Scientist: The target is a RiboL-PSP-HEPN domain-containing protein.

Target sequence: MQRHASLKDALDATFARASRIDTGENELRADFARHLCVLVSGFIDQTIKNYTIEYVRKRSSVTVTNHVSKAVTNLTNLKAEKLISHLLSFDPNWKPKLEVLIADERKAAVDSVITLRHGIAHGKPGDVTIARISNYYAEVGKVMSGIRVLMQIDD

Starting binder sequence: QKRKGKDKNGKSTKKERKKTRKENKKYIKEVKEDFQKYVDASGGTVSDEIQKSAEYLVKQMERKLL

Computed backbone of the complex, before any changes:
Amino acid sequence: MQRHASLKDALDATFARASRIDTGENELRADFARHLCVLVSGFIDQTIKNYTIEYVRKRSSVTVTNHVSKAVTNLTNLKAEKLISHLLSFDPNWKPKLEVLIADERKAAVDSVITLRHGIAHGKPGDVTIARISNYYAEVGKVMSGIRVLMQIDD
Amino acid sequence: QKRKGKDKNGKSTKKERKKTRKENKKYIKEVKEDFQKYVDASGGTVSDEIQKSAEYLVKQMERKLL
Repeated sequence: MQRHASLKDALDATFARASRIDTGENELRADFARHLCVLVSGFIDQTIKNYTIEYVRKRSSVTVTNHVSKAVTNLTNLKAEKLISHLLSFDPNWKPKLEVLIADERKAAVDSVITLRHGIAHGKPGDVTIARISNYYAEVGKVMSGIRVLMQIDD
Repeated sequence: QKRKGKDKNGKSTKKERKKTRKENKKYIKEVKEDFQKYVDASGGTVSDEIQKSAEYLVKQMERKLL
């Protein structure tokens, strides 16, 4: 699916640019970490929209798929509880797998990215380091990969 | 640790300040391009909160670096 791969590739490239920021530039690095946080939060939202559309496309008519595509336009701010609730709307039997997948450090990463981005949107940016947002991104990647497998989405 | 291009009082030279400002403009342009790539990959629209976050960060970077 080109949409998901394109976002991930762009985000990976942006993370790679972090190494070009001098380690002594603390304020610049903090702002870049917040920039990465906004992008990672957007990555979550858009990846789940893409998975939802593809899941429905494989199992229903074009008319239903078009309706779902419009309906998920505002599916955003997907903290773990909201994310699980959305996915269970397709199949409640996914609950045990989702609760294992979206637990511990993976759950914390999803929730922390969304919380930090929320603060930025309201002029109250929290502190985050490039190292910490990089760890969150890795954990988010695990969550997205597990959901992709669960929903039987092709790469 | 001394930064390259500083005078004897630790202040950046005029030439180094011009170079740093040029580099900061490029950095901010790249940040804006990152958000535009996200917007494009999202079908040309993004949530209000992502838009507000991106605008806030760019504004703060411009105030601090330019």

All structures and binding effects discussed here are computed predictions rather than measurements.

What does D34→E/E49→R/S53→D do to the binder?

Colleague: It is predicted to bind far worse. In the parent sequence, D34 on the first helix forms a salt bridge with target R17, while on the second helix E49 pairs with target R117 and S53 fits against target V38 and A121. The candidate sits differently, with E34 beside target R148 and R49 lacking a stable partner. No single edit can be blamed.

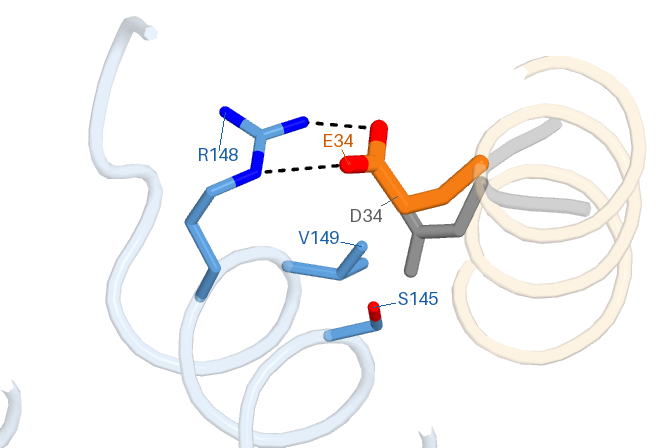
D34→E near target S145, R148 and V149, with the parent overlaid on the new pose (old side chain gray, new orange, target residues blue). Each close-up shows one of several predicted models, with close polar atoms joined by dashes; the text goes by what most predictions agree on, which may be fewer bonds.

Scientist: What about E49→N alone?

Colleague: That is expected to be a weaker binder. Asparagine still touches target R117 and adds a hydrogen bond to target N77, but a neutral amide cannot keep the salt bridge. The charge pair is probably worth more.

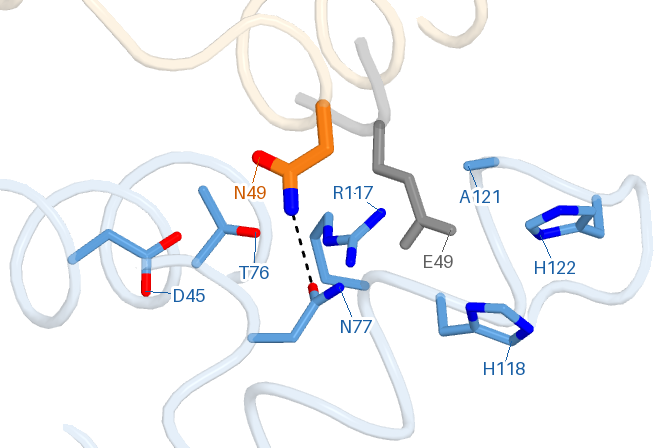
E49→N among target residues including T76, N77 and R117.

Scientist: And E30→Y/V31→L/D34→L, along the first helix?

Colleague: Predicted binding is much worse. The parent's E30 and D34 both pair with target R17, E30 also reaches target R20, and V31 rests on target H35. Removing both acids plausibly hurts, but the candidate cannot be placed reliably, so its contacts are unknown.

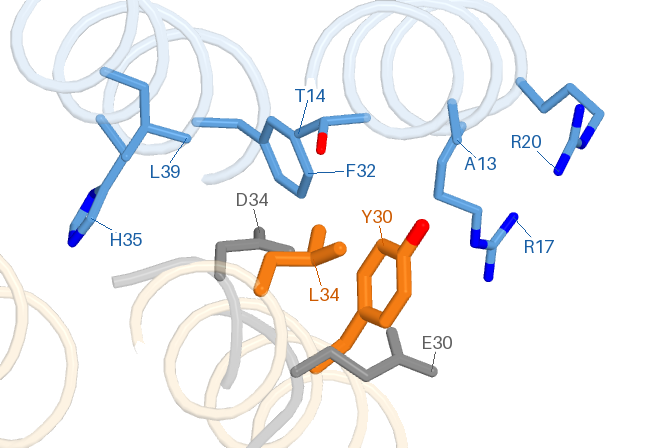
D34→L and E30→Y near target T14, R17, R20 and H35.

Scientist: How does K37→A, on the same helix, fare?

Colleague: It is predicted to bind worse. Neither lysine nor alanine holds a lasting contact with the target, and binder Y38 even gains packing against target L39. The contacts don't explain this result.

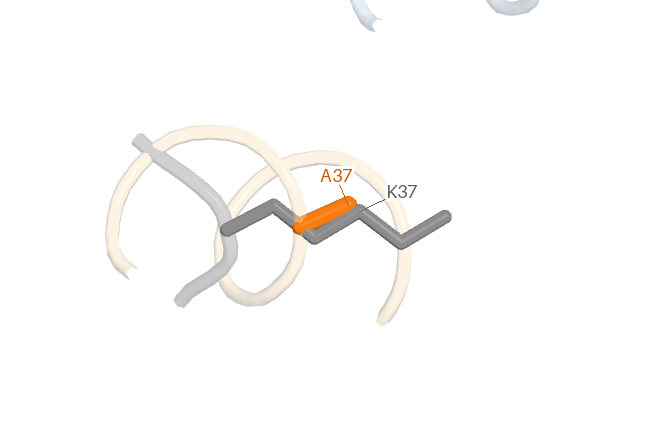
K37→A, with no target residue near enough to draw.

Scientist: What happens with E30→W/I50→Y/S53→Q?

Colleague: A far weaker binder is expected. Tryptophan removes the charge that pairs with target R17 and R20. On the second helix, I50 and S53 lie against target V38 and R117, where larger side chains may crowd. That is only an inference, since the candidate's placement is uncertain.

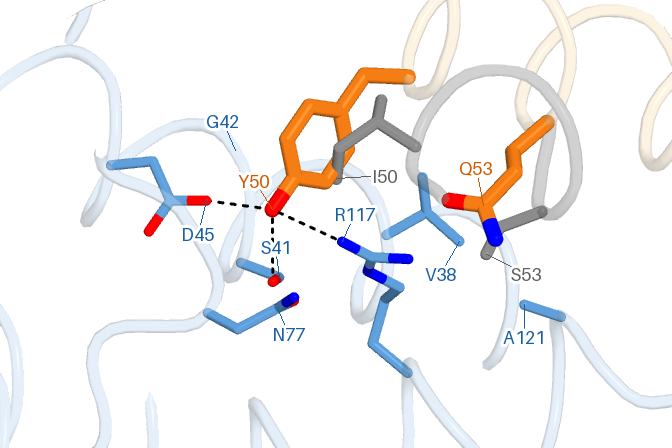
I50→Y and S53→Q near target V38, G42, R117 and A121.

Scientist: And with Y27→V/E30→Y/Y38→R, all on the first helix?

Colleague: This candidate is predicted to bind much worse, and it adopts another pose. Position 27 trades target L28 for I21, and Y30 touches target R17 without the former salt bridges. Where Y38 meets target L7 and hydrogen-bonds to the target's G42 backbone, R38 only leans on target L39. Any of these changes could contribute.

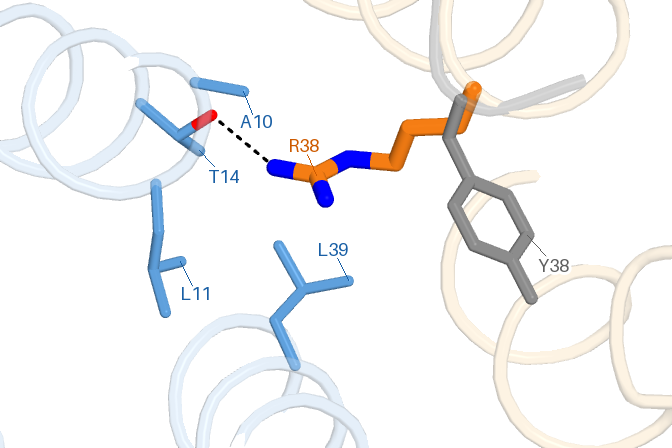
Y38→R near target A10, L11, T14 and L39, with the parent overlaid on the new pose.

Scientist: What about D34→S/F35→E/A41→L, on that helix too?

Colleague: It is expected to be a stronger binder and becomes the parent sequence. S34 hydrogen-bonds to target T14 and R17. E35 gives up phenylalanine's packing on target V38 and L39 but hydrogen-bonds to target T14 and H35. L41 covers target S6 as well as L7. The pose shifts, moving binder Y27 off target L28 and F32 and onto R17 and R20. The gain belongs to the edits as a set.

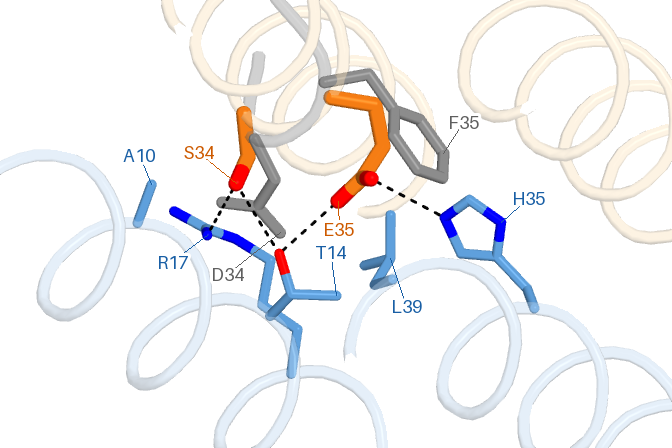
D34→S and F35→E near target T14, R17 and H35, with the previous parent overlaid on the new pose.

Scientist: From that parent, what does Y27→Q do?

Colleague: Binding is predicted to be worse. Tyrosine lies against target R17, R20 and I21 and hydrogen-bonds to the R17 backbone. Glutamine only grazes R17 and I21, which suggests that this patch needs the ring's broad surface.

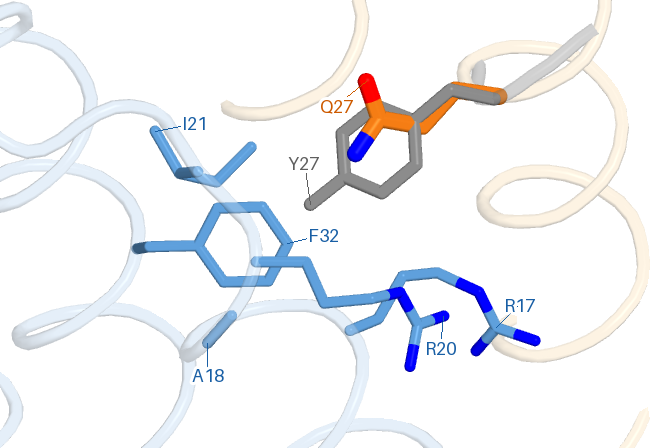
Y27→Q beside target R17, R20 and I21.

Scientist: And I50→F, on the second helix?

Colleague: Predicted binding is about the same, so I50 stays. Both side chains rest on target L39, and the larger hydrophobic group finds no additional partner.

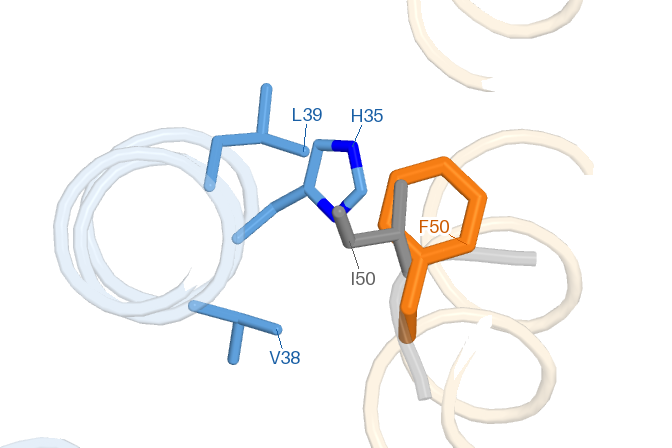
I50→F beside target H35, V38 and L39.

Scientist: How about G43→S/S53→Y/R63→S?

Colleague: That is expected to be a much weaker binder. In the binder's loop, S43 keeps the backbone hydrogen bond to target Q46 and adds another. Position 63 has no stable contact either way. Y53 reaches target I120 but loses serine's hydrogen bond to target H35. Bulk at 53 or lost glycine flexibility could be responsible.

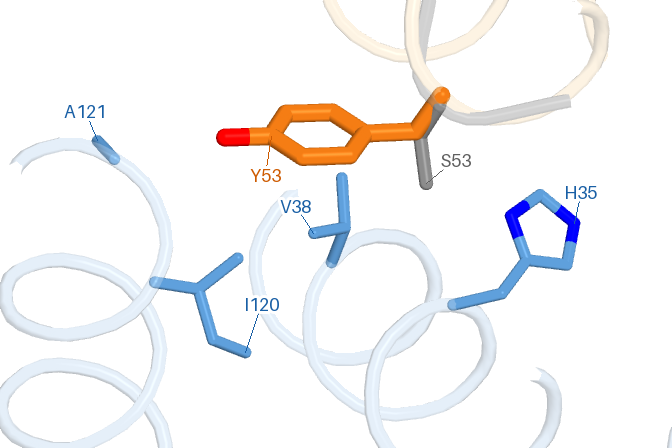
S53→Y near target H35, V38, I120 and A121.

Scientist: What does E35→I change?

Colleague: It is predicted to bind about as well, and the parent keeps E35. Isoleucine cannot hydrogen-bond to target T14 or H35, but it still packs against H35. Those bonds appear to be dispensable.

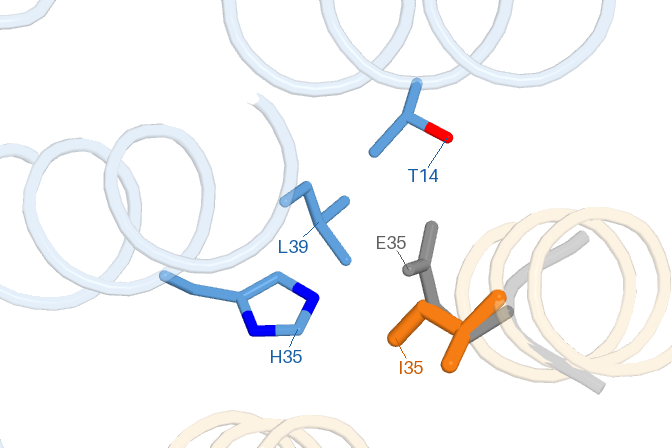
E35→I beside target T14, H35 and L39.

Scientist: And Y56→E, on the second helix?

Colleague: A weaker binder is expected. Tyrosine just brushes target D31, and glutamate has no lasting contact. Elsewhere, binder E30 loses its salt bridge to target R17. An acid near target D31 may be unfavorable, though the contacts don't establish that.

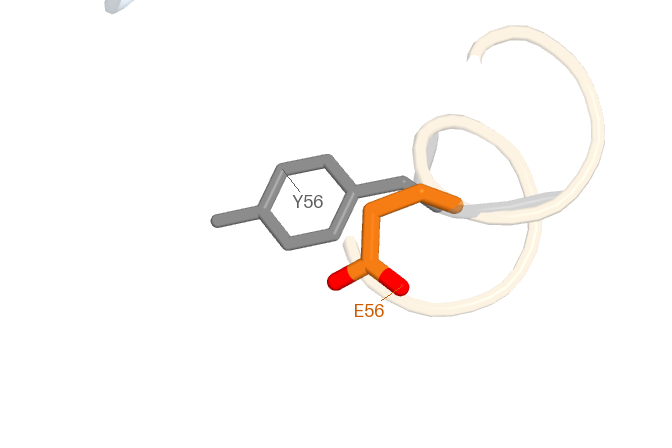
Y56→E, with the parent overlaid on the new pose and no target residue near enough to draw.

Scientist: What about L41→R, late in the first helix?

Colleague: It is predicted to bind far worse. Leucine packs against target S6 and L7. Arginine keeps S6 and hydrogen-bonds to its backbone, but lets go of L7. The polar bond seems a poor substitute for nonpolar contact between two leucines.

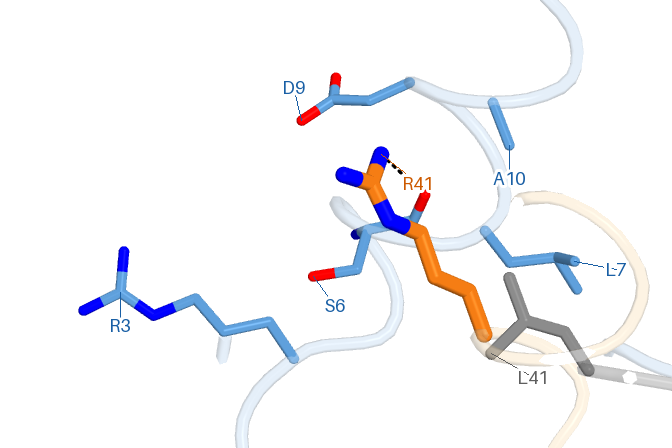
L41→R near target R3, S6 and L7.

Scientist: And E35→R?

Colleague: The prediction is a much weaker binder. Arginine loses glutamate's hydrogen bonds and hardly reaches target H35. The pose shifts, separating binder Y27 and E30 from target R20. Since isoleucine is tolerated here, arginine's length or positive charge is a likelier cause than the missing acid.

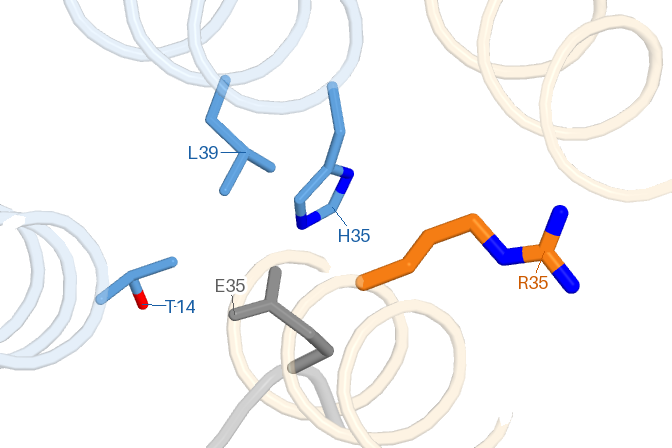
E35→R beside target T14, H35 and L39.

Scientist: How does E30→Q/E35→L/I50→L fare?

Colleague: Far worse binding is predicted. Q30 touches target R17 but forms no salt bridge with it or with target R20. L35 stays on target H35, and position 50 moves from target L39 to V38. Binder Y38 also loses contacts. Positions 35 and 50 accept other hydrophobic residues, so the lost charge at 30 is the main suspect, though it isn't isolated.

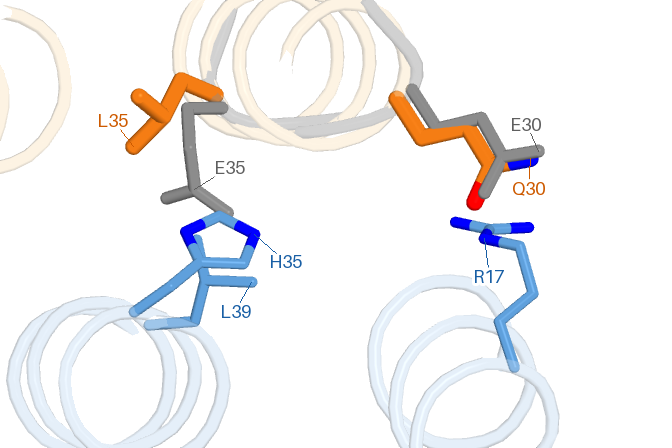
E35→L and E30→Q near target R17, H35 and L39, with the parent overlaid on the new pose.

Scientist: What about E30→Q/E49→P/L57→H?

Colleague: This is expected to be a far weaker binder. The parent's salt bridges to target R17, R20 and R117 disappear, as does L57's packing on target D31, F32 and H35. The binder settles differently, with Q30 on target V149 and H57 on target R106. Proline may also disrupt the second helix.

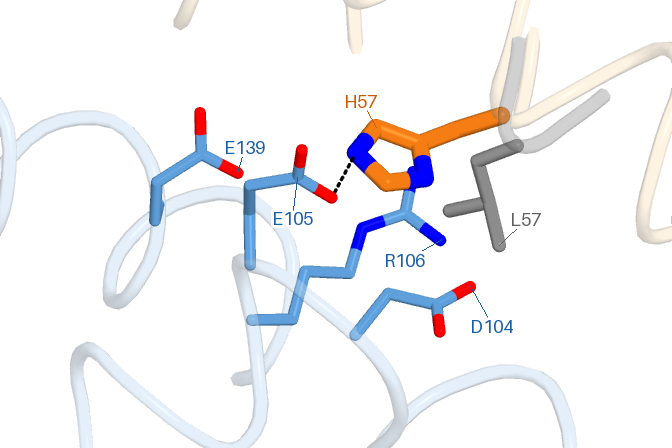
L57→H near target D104, E105, R106 and E139, with the parent overlaid on the new pose.

Scientist: And S34→D?

Colleague: It is predicted to bind better and becomes the parent sequence. Restoring the starting aspartate exchanges serine's hydrogen bonds to target T14 and R17 for a salt bridge with R17. Binder E30 and D34, a helical turn apart, now both engage that arginine, which probably explains the gain.

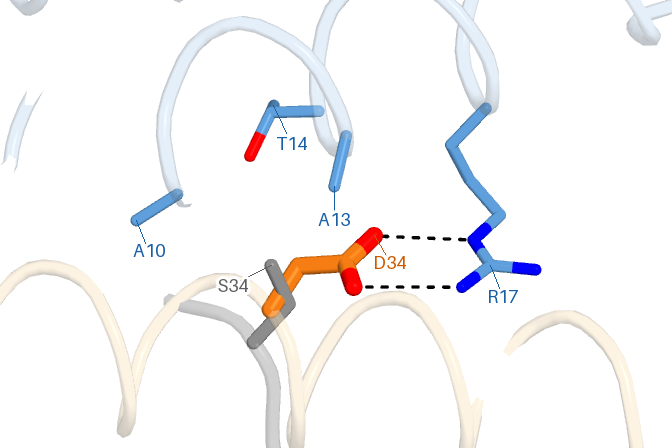
S34→D beside target A10, A13, T14 and R17.

Scientist: What does Y27→V do on its own in this parent?

Colleague: A much weaker binder is expected. Valine makes only glancing contact with target R20, losing tyrosine's packing on target R17 and I21 and its backbone hydrogen bond. Like glutamine, it seems unable to cover the patch.

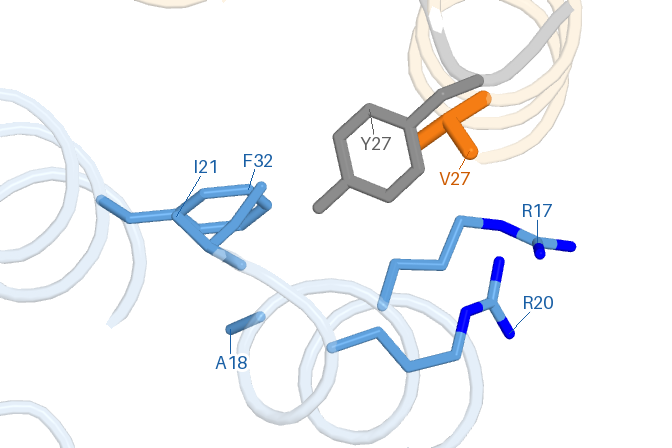
Y27→V beside target R17, R20 and I21.

Scientist: And K37→A in this background?

Colleague: Predicted binding is essentially unchanged, so K37 stays. Lysine skims target A10, whereas alanine touches target H4, as binder D34 and L41 now do. Those contacts might offset the cost this edit has in the starting sequence.

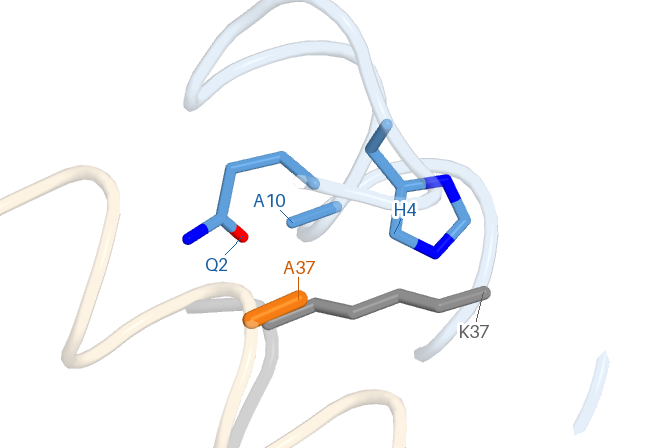
K37→A near target Q2, H4 and A10.

Scientist: Which sequence comes out best overall?

Colleague: The one carrying F35→E/A41→L, with D34 as at the start. It is predicted to bind far better than the starting binder.

Final sequence: QKRKGKDKNGKSTKKERKKTRKENKKYIKEVKEDEQKYVDLSGGTVSDEIQKSAEYLVKQMERKLL

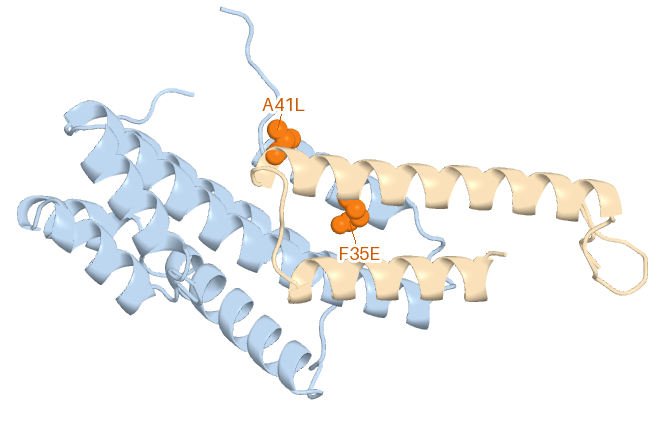
The final complex, with the target pale blue, the binder pale orange and the side chains from F35→E/A41→L as orange spheres.

Scientist: What does this target want from a binder?

Colleague: On the binder's first helix, the predictions favor tyrosine at 27 against target R17, R20 and I21, with acids at 30 and 34 to pair with that arginine patch. They favor leucine at 41 against target L7, and accept glutamate or isoleucine at 35 against target H35. Binder Y38 packs on target L7, L11 and L39, though no single edit tests it.

On the second helix, they favor an acid at 49 for target R117, and accept isoleucine or phenylalanine at 50. A small serine at 53 and a hydrophobic leucine at 57 appear to suit the surface around target H35, but that evidence comes from combined edits.

They disfavor arginine at 35 or 41, valine or glutamine at 27, glutamate in place of Y56, and removing the acids that face the target's arginines.